A single aspartate is the only acidic residue on this face of the phosphocarrier protein HPr from Porcincola intestinalis. It sits on a helix among basic side chains, with a patch of leucines and a methionine nearby. The binder facing it is a 94-residue miniprotein. Every structure and every effect on binding described here is predicted by computation, and none has been measured.

Target sequence: MESREIVLKHEKGLHLRPAGKVCDLALKFQSRTEMKVGTGVYNLKSMLSVLSAQVADGTKMEIVCSGPDEREALASICALLEHLDENGSEVV

Starting binder: MKKKLTYGRGKTPVYYYLLKLKNGNFLILEYVDDNIYTFLGLKDKKLSEEVAEELEKRSKPEKLPKSIEEKLDKEVERILKENPGIEVEKYKNQ

Computed backbone of the complex, before any changes:
Amino acid sequence: MESREIVLKHEKGLHLRPAGKVCDLALKFQSRTEMKVGTGVYNLKSMLSVLSAQVADGTKMEIVCSGPDEREALASICALLEHLDENGSEVV
Amino acid sequence: MKKKLTYGRGKTPVYYYLLKLKNGNFLILEYVDDNIYTFLGLKDKKLSEEVAEELEKRSKPEKLPKSIEEKLDKEVERILKENPGIEVEKYKNQ
Repeated sequence: MESREIVLKHEKGLHLRPAGKVCDLALKFQSRTEMKVGTGVYNLKSMLSVLSAQVADGTKMEIVCSGPDEREALASICALLEHLDENGSEVV
Repeated sequence: MKKKLTYGRGKTPVYYYLLKLKNGNFLILEYVDDNIYTFLGLKDKKLSEEVAEELEKRSKPEKLPKSIEEKLDKEVERILKENPGIEVEKYKNQ
């Protein structure tokens, strides 16, 4: 089991588009992939689960990956979440 | 109307039921990792439409495995019983 604490930095939070990006990435790994926000635990492979968390800009979360590829999953998912502004800063 | 969608290639397939309700909202079910996740758009019709549209865009209409359809059908029945004010538009029980 590998985990990392991050703070979401994305103006609109984990809305539909970034939630889909995170879900797509998580689905590529065999490991269980979760985010913990407050007392809630959310499955990163489920777009509906991620959306239900209503994560906003500045929200502190813990990413937890458990499985054969847990280190790669954790590194990849956290990199995406930490760089959403770079990937989500498109035409407004 | 009920649409059956599949998404994903590789290690974890994802299955969806998109059920359009008579009031224009959606009931959405997602099966992934042996779990069912649901979204019922009663409080935000626009959001439910946006989620349904995105899932349709990224997914393919396809038959689901029978055992998964049975689980999703049972969950739909449970949700409709818990929410008697909603009706599925042109509901098709398979």

At the start, the binder's sheet lies across the target: Tyr7 reaches the target's Asp24 and Leu27, while Ile28, Glu30, Tyr37 and Phe39 gather around its Leu48. The binder's first helix rests against the target's Leu16 and Met47 and sends Arg58 into a salt bridge with Asp24. Each set of edits is made on the best binder so far, the working design, and compared with it.

The first design changes Tyr7 to Arg, Lys43 to Tyr and Leu55 to Ile, and it ranks better, becoming the working design. On the first strand, the tyrosine's hydrogen bond to the target's Asp24 gives way to a salt bridge. The arginine also bonds to the backbone of the target's Gly20 and still lies against its Leu27. Ile55 meets the target's Met47 as leucine did, and position 43 stays off the interface, so the new charge pair is the likeliest contributor.

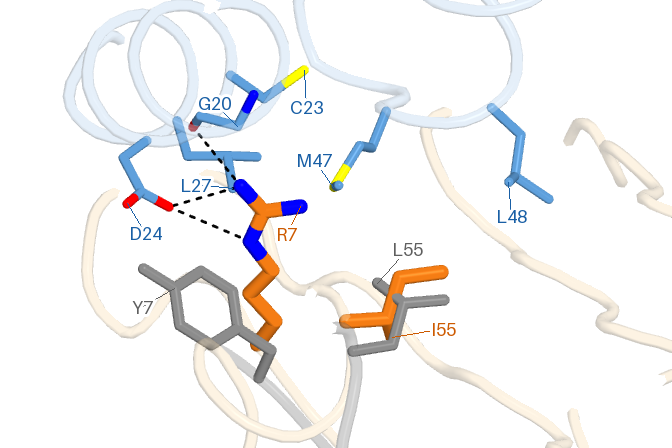
Tyr7 to Arg and Leu55 to Ile near the target's Gly20, Asp24, Leu27 and Met47, with old side chains gray, new ones orange and target residues blue. In every panel, a dashed line is a polar contact in that particular model; only those that persist from model to model count as bonds in the text.

Ile28 to Val, Glu50 to Met and Glu54 to Asp together rank worse and are dropped. Val28 and Met50 actually make closer contact with the target's Leu48 and Leu16, respectively. The shorter Asp54 no longer reaches the target's Met47, however, and the binder's Arg58 loses a backbone hydrogen bond to Gly20. Those losses may outweigh the added packing.

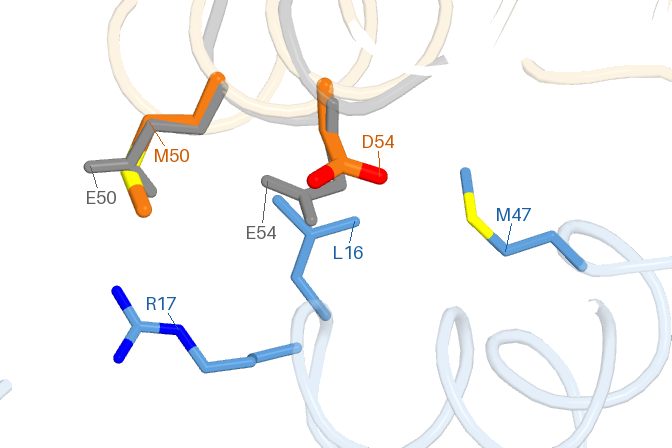
Glu54 to Asp and Glu50 to Met beside the target's Leu16, Arg17 and Met47.

Changing Tyr37 to Phe, Glu54 to Asp and Arg58 to Glu is predicted to diminish binding sharply, so the working design stands. Position 58 trades its salt bridge for a negative charge close to the target's Asp24, and repulsion is the natural suspect. Meanwhile Phe37 exchanges the target's Ser46 for Ser52, and Asp54 again falls short of its Met47.

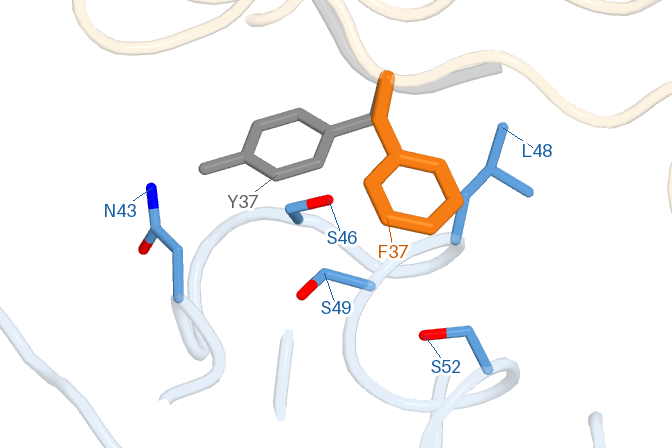
Tyr37 to Phe among the target's Asn43, Ser46, Leu48, Ser49 and Ser52.

Val51 to Ile with Glu54 to Arg, both in the first helix, is predicted to boost binding, and both edits are kept. Where glutamate only leaned on the target's Leu16 and Met47, Arg54 keeps Met47, bonds to the backbone of Gly20 and forms a salt bridge with Asp24. That aspartate now has the binder's Arg7, Arg54 and Arg58 around it. The larger Ile51 adds the target's Leu48 to its contacts with Leu16 and Leu51, so charge and packing may both help.

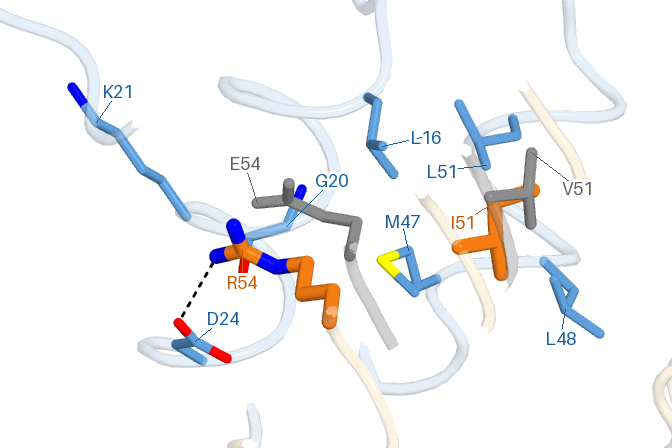
Glu54 to Arg and Val51 to Ile facing the target's Leu16, Gly20, Asp24, Met47, Leu48 and Leu51.

The pairing of Arg9 to Thr and Leu47 to Lys is predicted to be harmful and is set aside. Neither residue at loop position 9 holds the target here. The binder's Leu47 had lain against the target's Leu16, a hydrophobic contact that the charged lysine gives up. Arg54 also leaves the target's Gly20, perhaps because the helix sits differently.

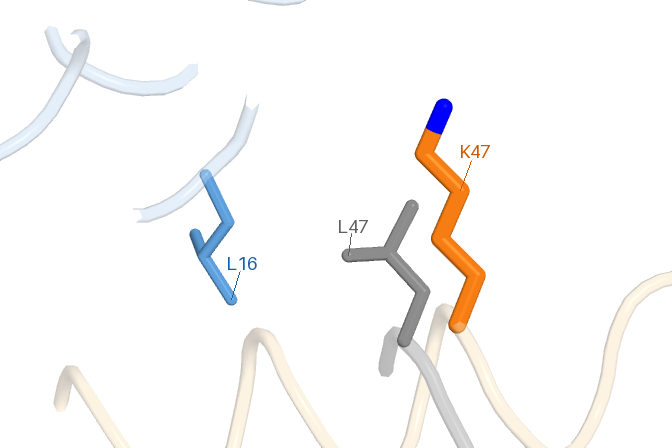
Leu47 to Lys next to the target's Leu16.

With Thr12 to Ser, Ser48 to Ala and Val76 to Ala, the design ranks far worse and is discarded. Ser12 keeps threonine's hydrogen bond to the target's Lys45, and the other two positions have no lasting contact with the target. The binder's Leu47 slips off Leu16 and its Arg54 loses the bond to Gly20, but the contacts hardly explain so large a fall.

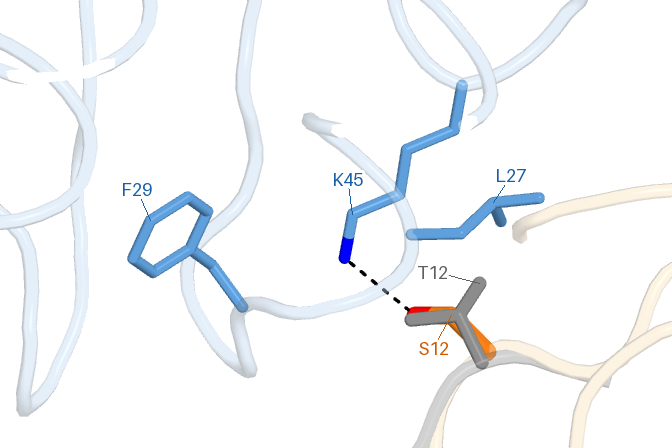
Thr12 to Ser near the target's Leu27, Phe29 and Lys45.

Gly8 to Asn, Asn35 to Glu and Arg54 to Glu prove harmless in the prediction, ranking about level, and the working design is unchanged. Positions 8 and 35 stay clear of the target, and Glu54 surrenders the links to its Asp24 and Gly20. In this model, though, the binder's Arg9 forms its own salt bridge with Asp24, which may make up the difference.

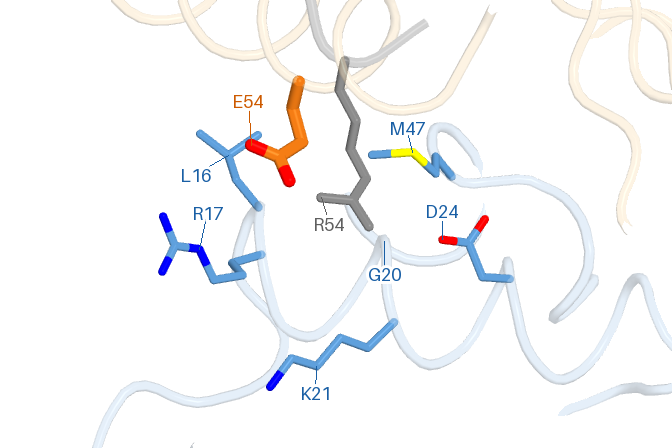
Arg54 to Glu opposite the target's Leu16, Gly20, Asp24 and Met47.

A design carrying Lys11 to Leu, Glu50 to Asp and Arg54 to Pro ranks far worse and goes no further. Proline offers nothing to the target's Asp24 or Gly20, only grazes its Met47, and tends to distort a helix. Leu11 still touches the target's Lys28 but loses the hydrogen bond to its backbone, while Asp50 remains marginal. The whole binder shifts on the target, plausibly because of the proline.

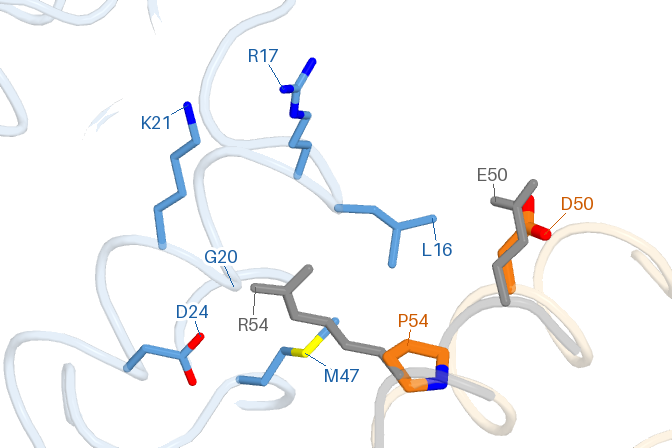
Arg54 to Pro and Glu50 to Asp near the target's Leu16, Gly20, Asp24 and Met47.

Thr12 to Ser and Val14 to Ala are together predicted to diminish binding, and neither is retained. This time Ser12 loses the hydrogen bond to the target's Lys45. Ala14 still touches its Leu27, with less surface to offer. Farther off, the binder's Leu47 and Ile51 both leave the target's Leu16, suggesting that trimming these small side chains unsettles the fit.

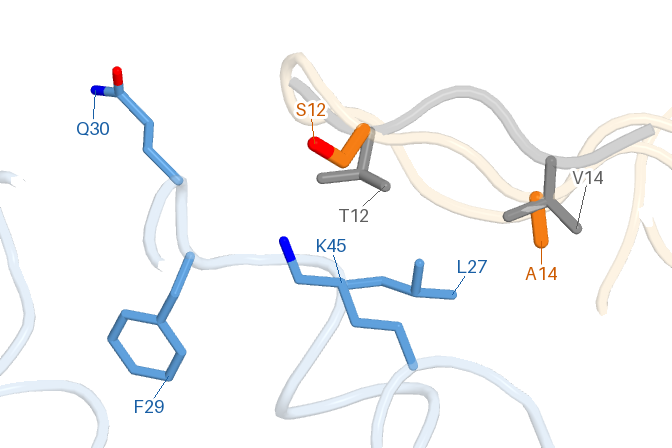
Thr12 to Ser and Val14 to Ala by the target's Leu27, Phe29 and Lys45.

The combination of Glu30 to Tyr, Arg54 to Pro and Arg58 to Asn is predicted to be very harmful and is rejected. No reliable placement of the binder emerges, so new contacts cannot be read. Glu30 had bonded to the target's Ser46 and the backbone of its Met47, and both arginines had paired with its Asp24. Any of these losses could matter.

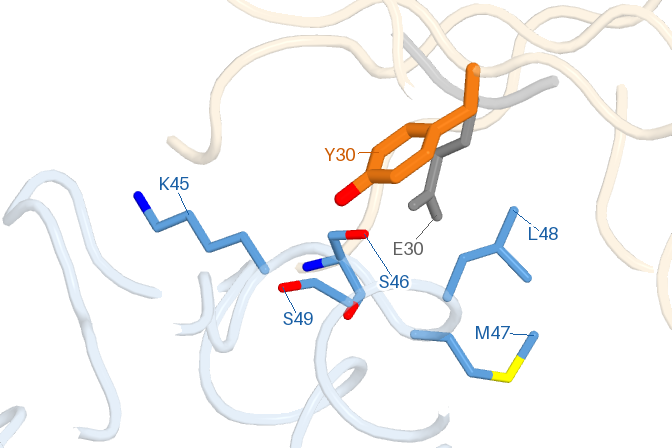
Glu30 to Tyr, with the variant laid onto the earlier pose, beside the target's Ser46, Met47 and Leu48.

When Glu50 goes to Asp, Arg54 to Lys and Arg58 to Tyr, predicted binding is greatly diminished, and the working design stays. Asp50 changes little. Lys54 keeps the positive charge, yet it settles against the target's Leu16 and Met47 without pairing with Asp24, and Tyr58 finds no stable partner. The helix thus loses its hold on the aspartate, and charge alone seems insufficient at position 54.

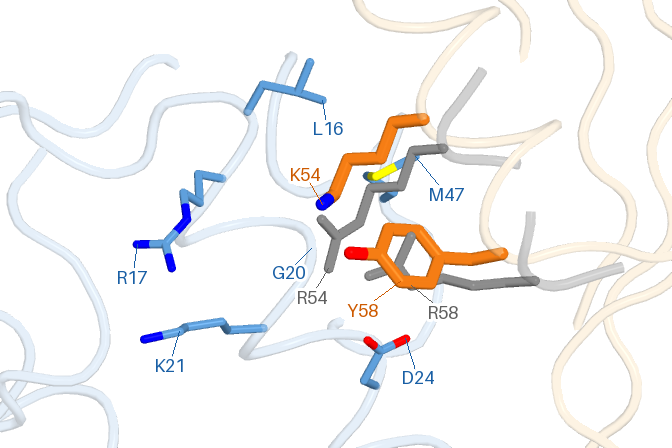
Arg54 to Lys and Arg58 to Tyr near the target's Leu16, Gly20, Asp24 and Met47.

Asp33 to Pro, Tyr37 to Leu and Arg58 to Tyr make a design that ranks far worse and is not pursued. Pro33 loses the loop's hydrogen bond to the target's Asn43. Leu37 keeps the target's Leu48 and Ser49 but not its Ser46, and Tyr58 merely brushes Asp24. With a loss at each position, the blame cannot be divided.

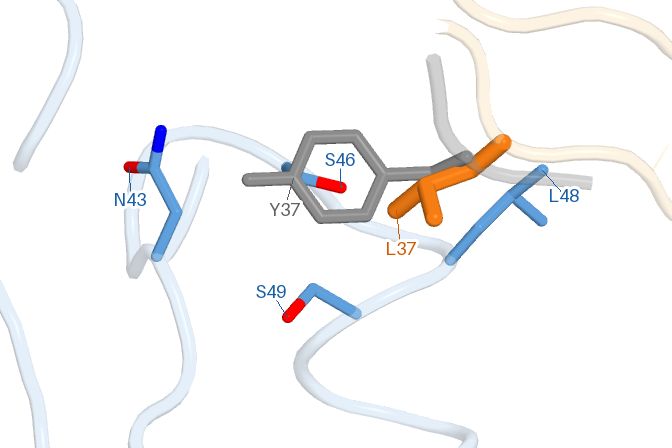
Tyr37 to Leu against the target's Asn43, Ser46, Leu48 and Ser49.

Thr38 to Ser alongside Arg54 to Glu ranks worse, leaving the working design in place. Position 38 scarcely reaches the target's Leu48 in either form. Glu54 lies against the target's Leu16, Arg17 and Met47, without the bonds to Asp24 and Gly20. Here the binder's Arg9 does not step in, which may be why this reversal costs more than the earlier one.

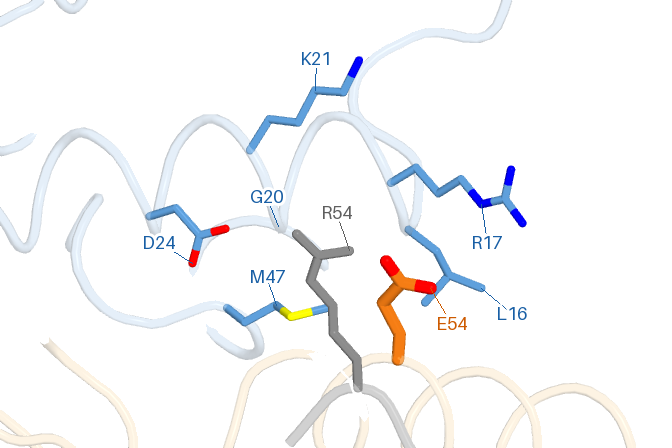
Arg54 to Glu beside the target's Leu16, Arg17, Asp24 and Met47.

The set of Tyr37 to His, Glu50 to Lys and Ile55 to Val is predicted to be harmless, but brings no clear gain and is not adopted. His37 stays on the target's Leu48 and Ser49 and forms a hydrogen bond with its Ser46, so a polar ring appears to serve here. Lys50 hardly meets the target's Leu16, and Val55 draws back from its Met47 at no evident cost.

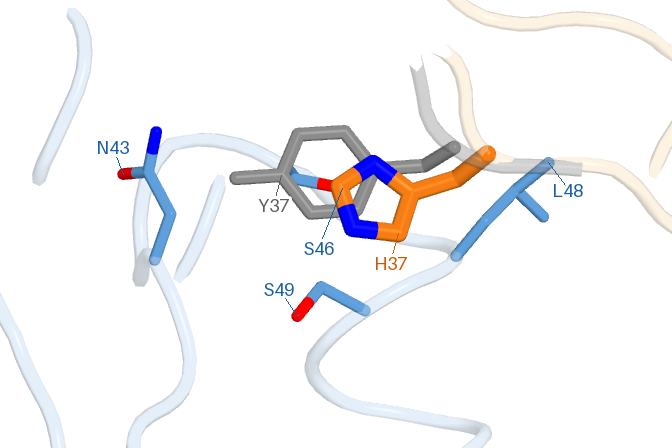
Tyr37 to His near the target's Ser46, Leu48 and Ser49.

Taken together, Glu30 to Gln, Glu50 to Ile and Arg54 to Tyr are predicted to be strongly harmful, and they are left behind. Gln30 keeps the bond to the target's Ser46 but loses the one to its Met47 backbone. Ile50 and Tyr54 both settle on the target's Leu16, while the binder's Leu47 and Ile51 leave it. The tyrosine also covers the target's Gly20, but that packing seems a poor substitute for arginine's salt bridge and hydrogen bond.

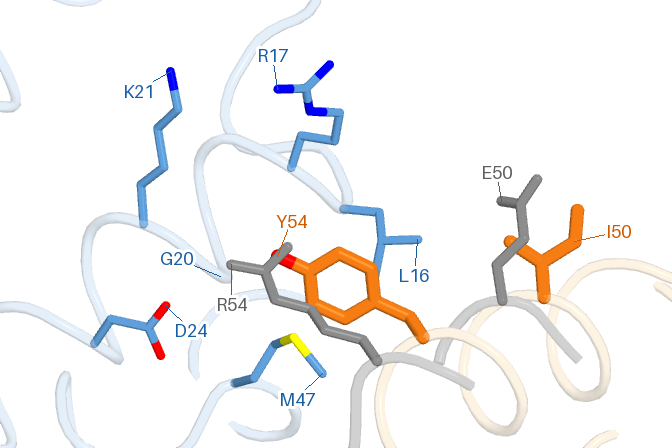
Arg54 to Tyr and Glu50 to Ile facing the target's Leu16, Gly20, Asp24 and Met47.

Gly8 to Asn, Arg9 to Thr and Pro13 to Val are predicted to be helpful, and this becomes the working design. Thr9 now lies against the target's Leu27 and bonds to its backbone. The binder's Thr12 bonds there too, and its Lys11 spreads over the target's Lys28 and Phe29, although a few contacts with Leu16 and Met47 lapse. Asn8 and Val13 have no steady contact themselves. Since Thr9 had none in its earlier appearance, these neighbours may reshape the loop to bring it in.

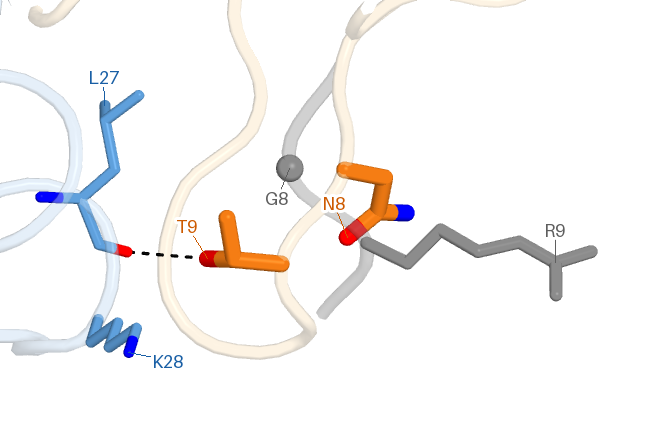
Arg9 to Thr and Gly8 to Asn by the target's Leu27 and Lys28, with the old binder laid onto the new pose.

With Glu30 to Met, Asp33 to Leu and Arg58 to Tyr, the binder ranks far worse, and the edits are abandoned. The prediction cannot place it with confidence. The replaced residues had made polar links to the target's Ser46, Asn43 and Asp24, respectively, and losing them all at once may leave too little to fix the orientation.

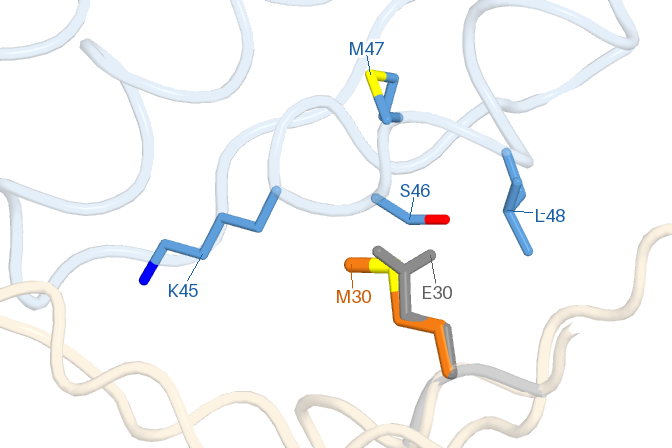
Glu30 to Met, with the variant laid onto the earlier pose, near the target's Lys45, Ser46, Met47 and Leu48.

Lys11 to Asn with Glu30 to Leu ranks about the same, so the working design holds. Asn11 keeps the loop's packing and adds hydrogen bonds to the target's Gln30 and the backbone of its Lys28. Leu30 still touches the target's Ser46 but no longer bonds to it or reaches Leu48. Gain and loss may cancel, and in this setting the glutamate is replaceable.

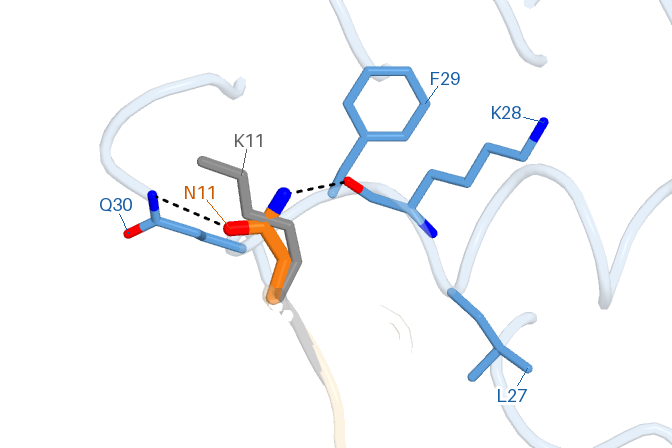
Lys11 to Asn beside the target's Lys28, Phe29 and Gln30.

Glu50 to Trp with Arg58 to Phe is predicted to diminish binding and is not kept. The tryptophan extends from the target's Leu16 to its Met47, but Phe58 gives up the salt bridge to Asp24 and finds nothing in return. The binder's Ile28 also leaves the target's Leu48. Again, added hydrophobic contact does not appear to repay a lost charge pair.

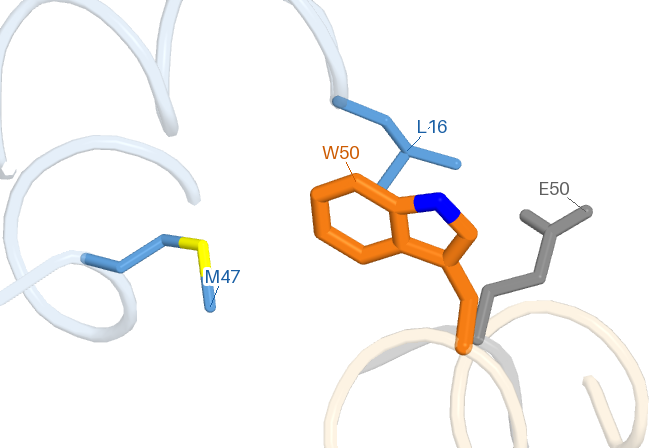
Glu50 to Trp against the target's Leu16 and Met47.

The best design overall is therefore the one that gained Asn8, Thr9 and Val13, on top of Arg7, Tyr43, Ile51, Arg54 and Ile55. It ranks far better than the start, and its predicted interface is confident.

Final binder: MKKKLTRNTGKTVVYYYLLKLKNGNFLILEYVDDNIYTFLGLYDKKLSEEIAERIEKRSKPEKLPKSIEEKLDKEVERILKENPGIEVEKYKNQ

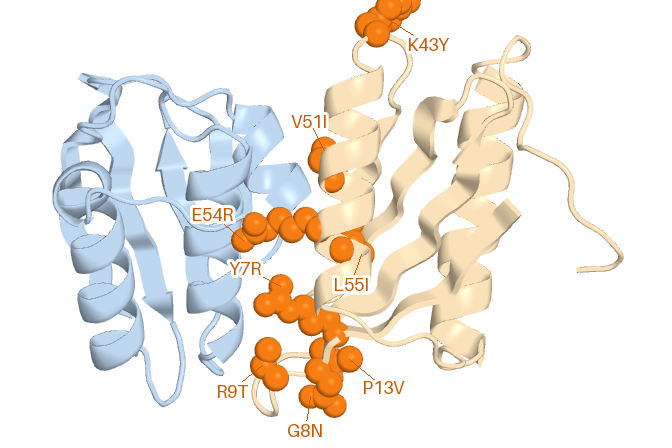
The whole final complex, with the target pale blue, the binder pale orange and the side chains that differ from the start as orange spheres.

For this target, the predictions favor arginines at binder positions 7, 54 and 58, converging on the target's Asp24, with Arg54 also bonding to the backbone of Gly20. Every design that replaces Arg58 ranks worse, though always in company with other edits. Losing Arg54 is tolerated only when another arginine reaches the aspartate.

The predictions also favor a binder loop whose Thr9 and Thr12 bond to the backbone around the target's Leu27, with Val14 against its side chain. Hydrophobic residues suit the nonpolar patch: the binder's Leu47 on the target's Leu16, and its Ile28, Phe39 and Ile51 on Leu48. Along the target's Asn43 and Ser46, the binder's Glu30, Asp33 and Tyr37 supply hydrogen bonds, with some latitude for histidine at 37 or leucine at 30.

On this evidence, the things to avoid are an acid or an aromatic ring in place of Arg58, proline in the contact helix, lysine at binder position 47, and trimming Thr12 to serine. Extra hydrophobic bulk at binder position 50 adds contacts, but never appears in a design that ranks better.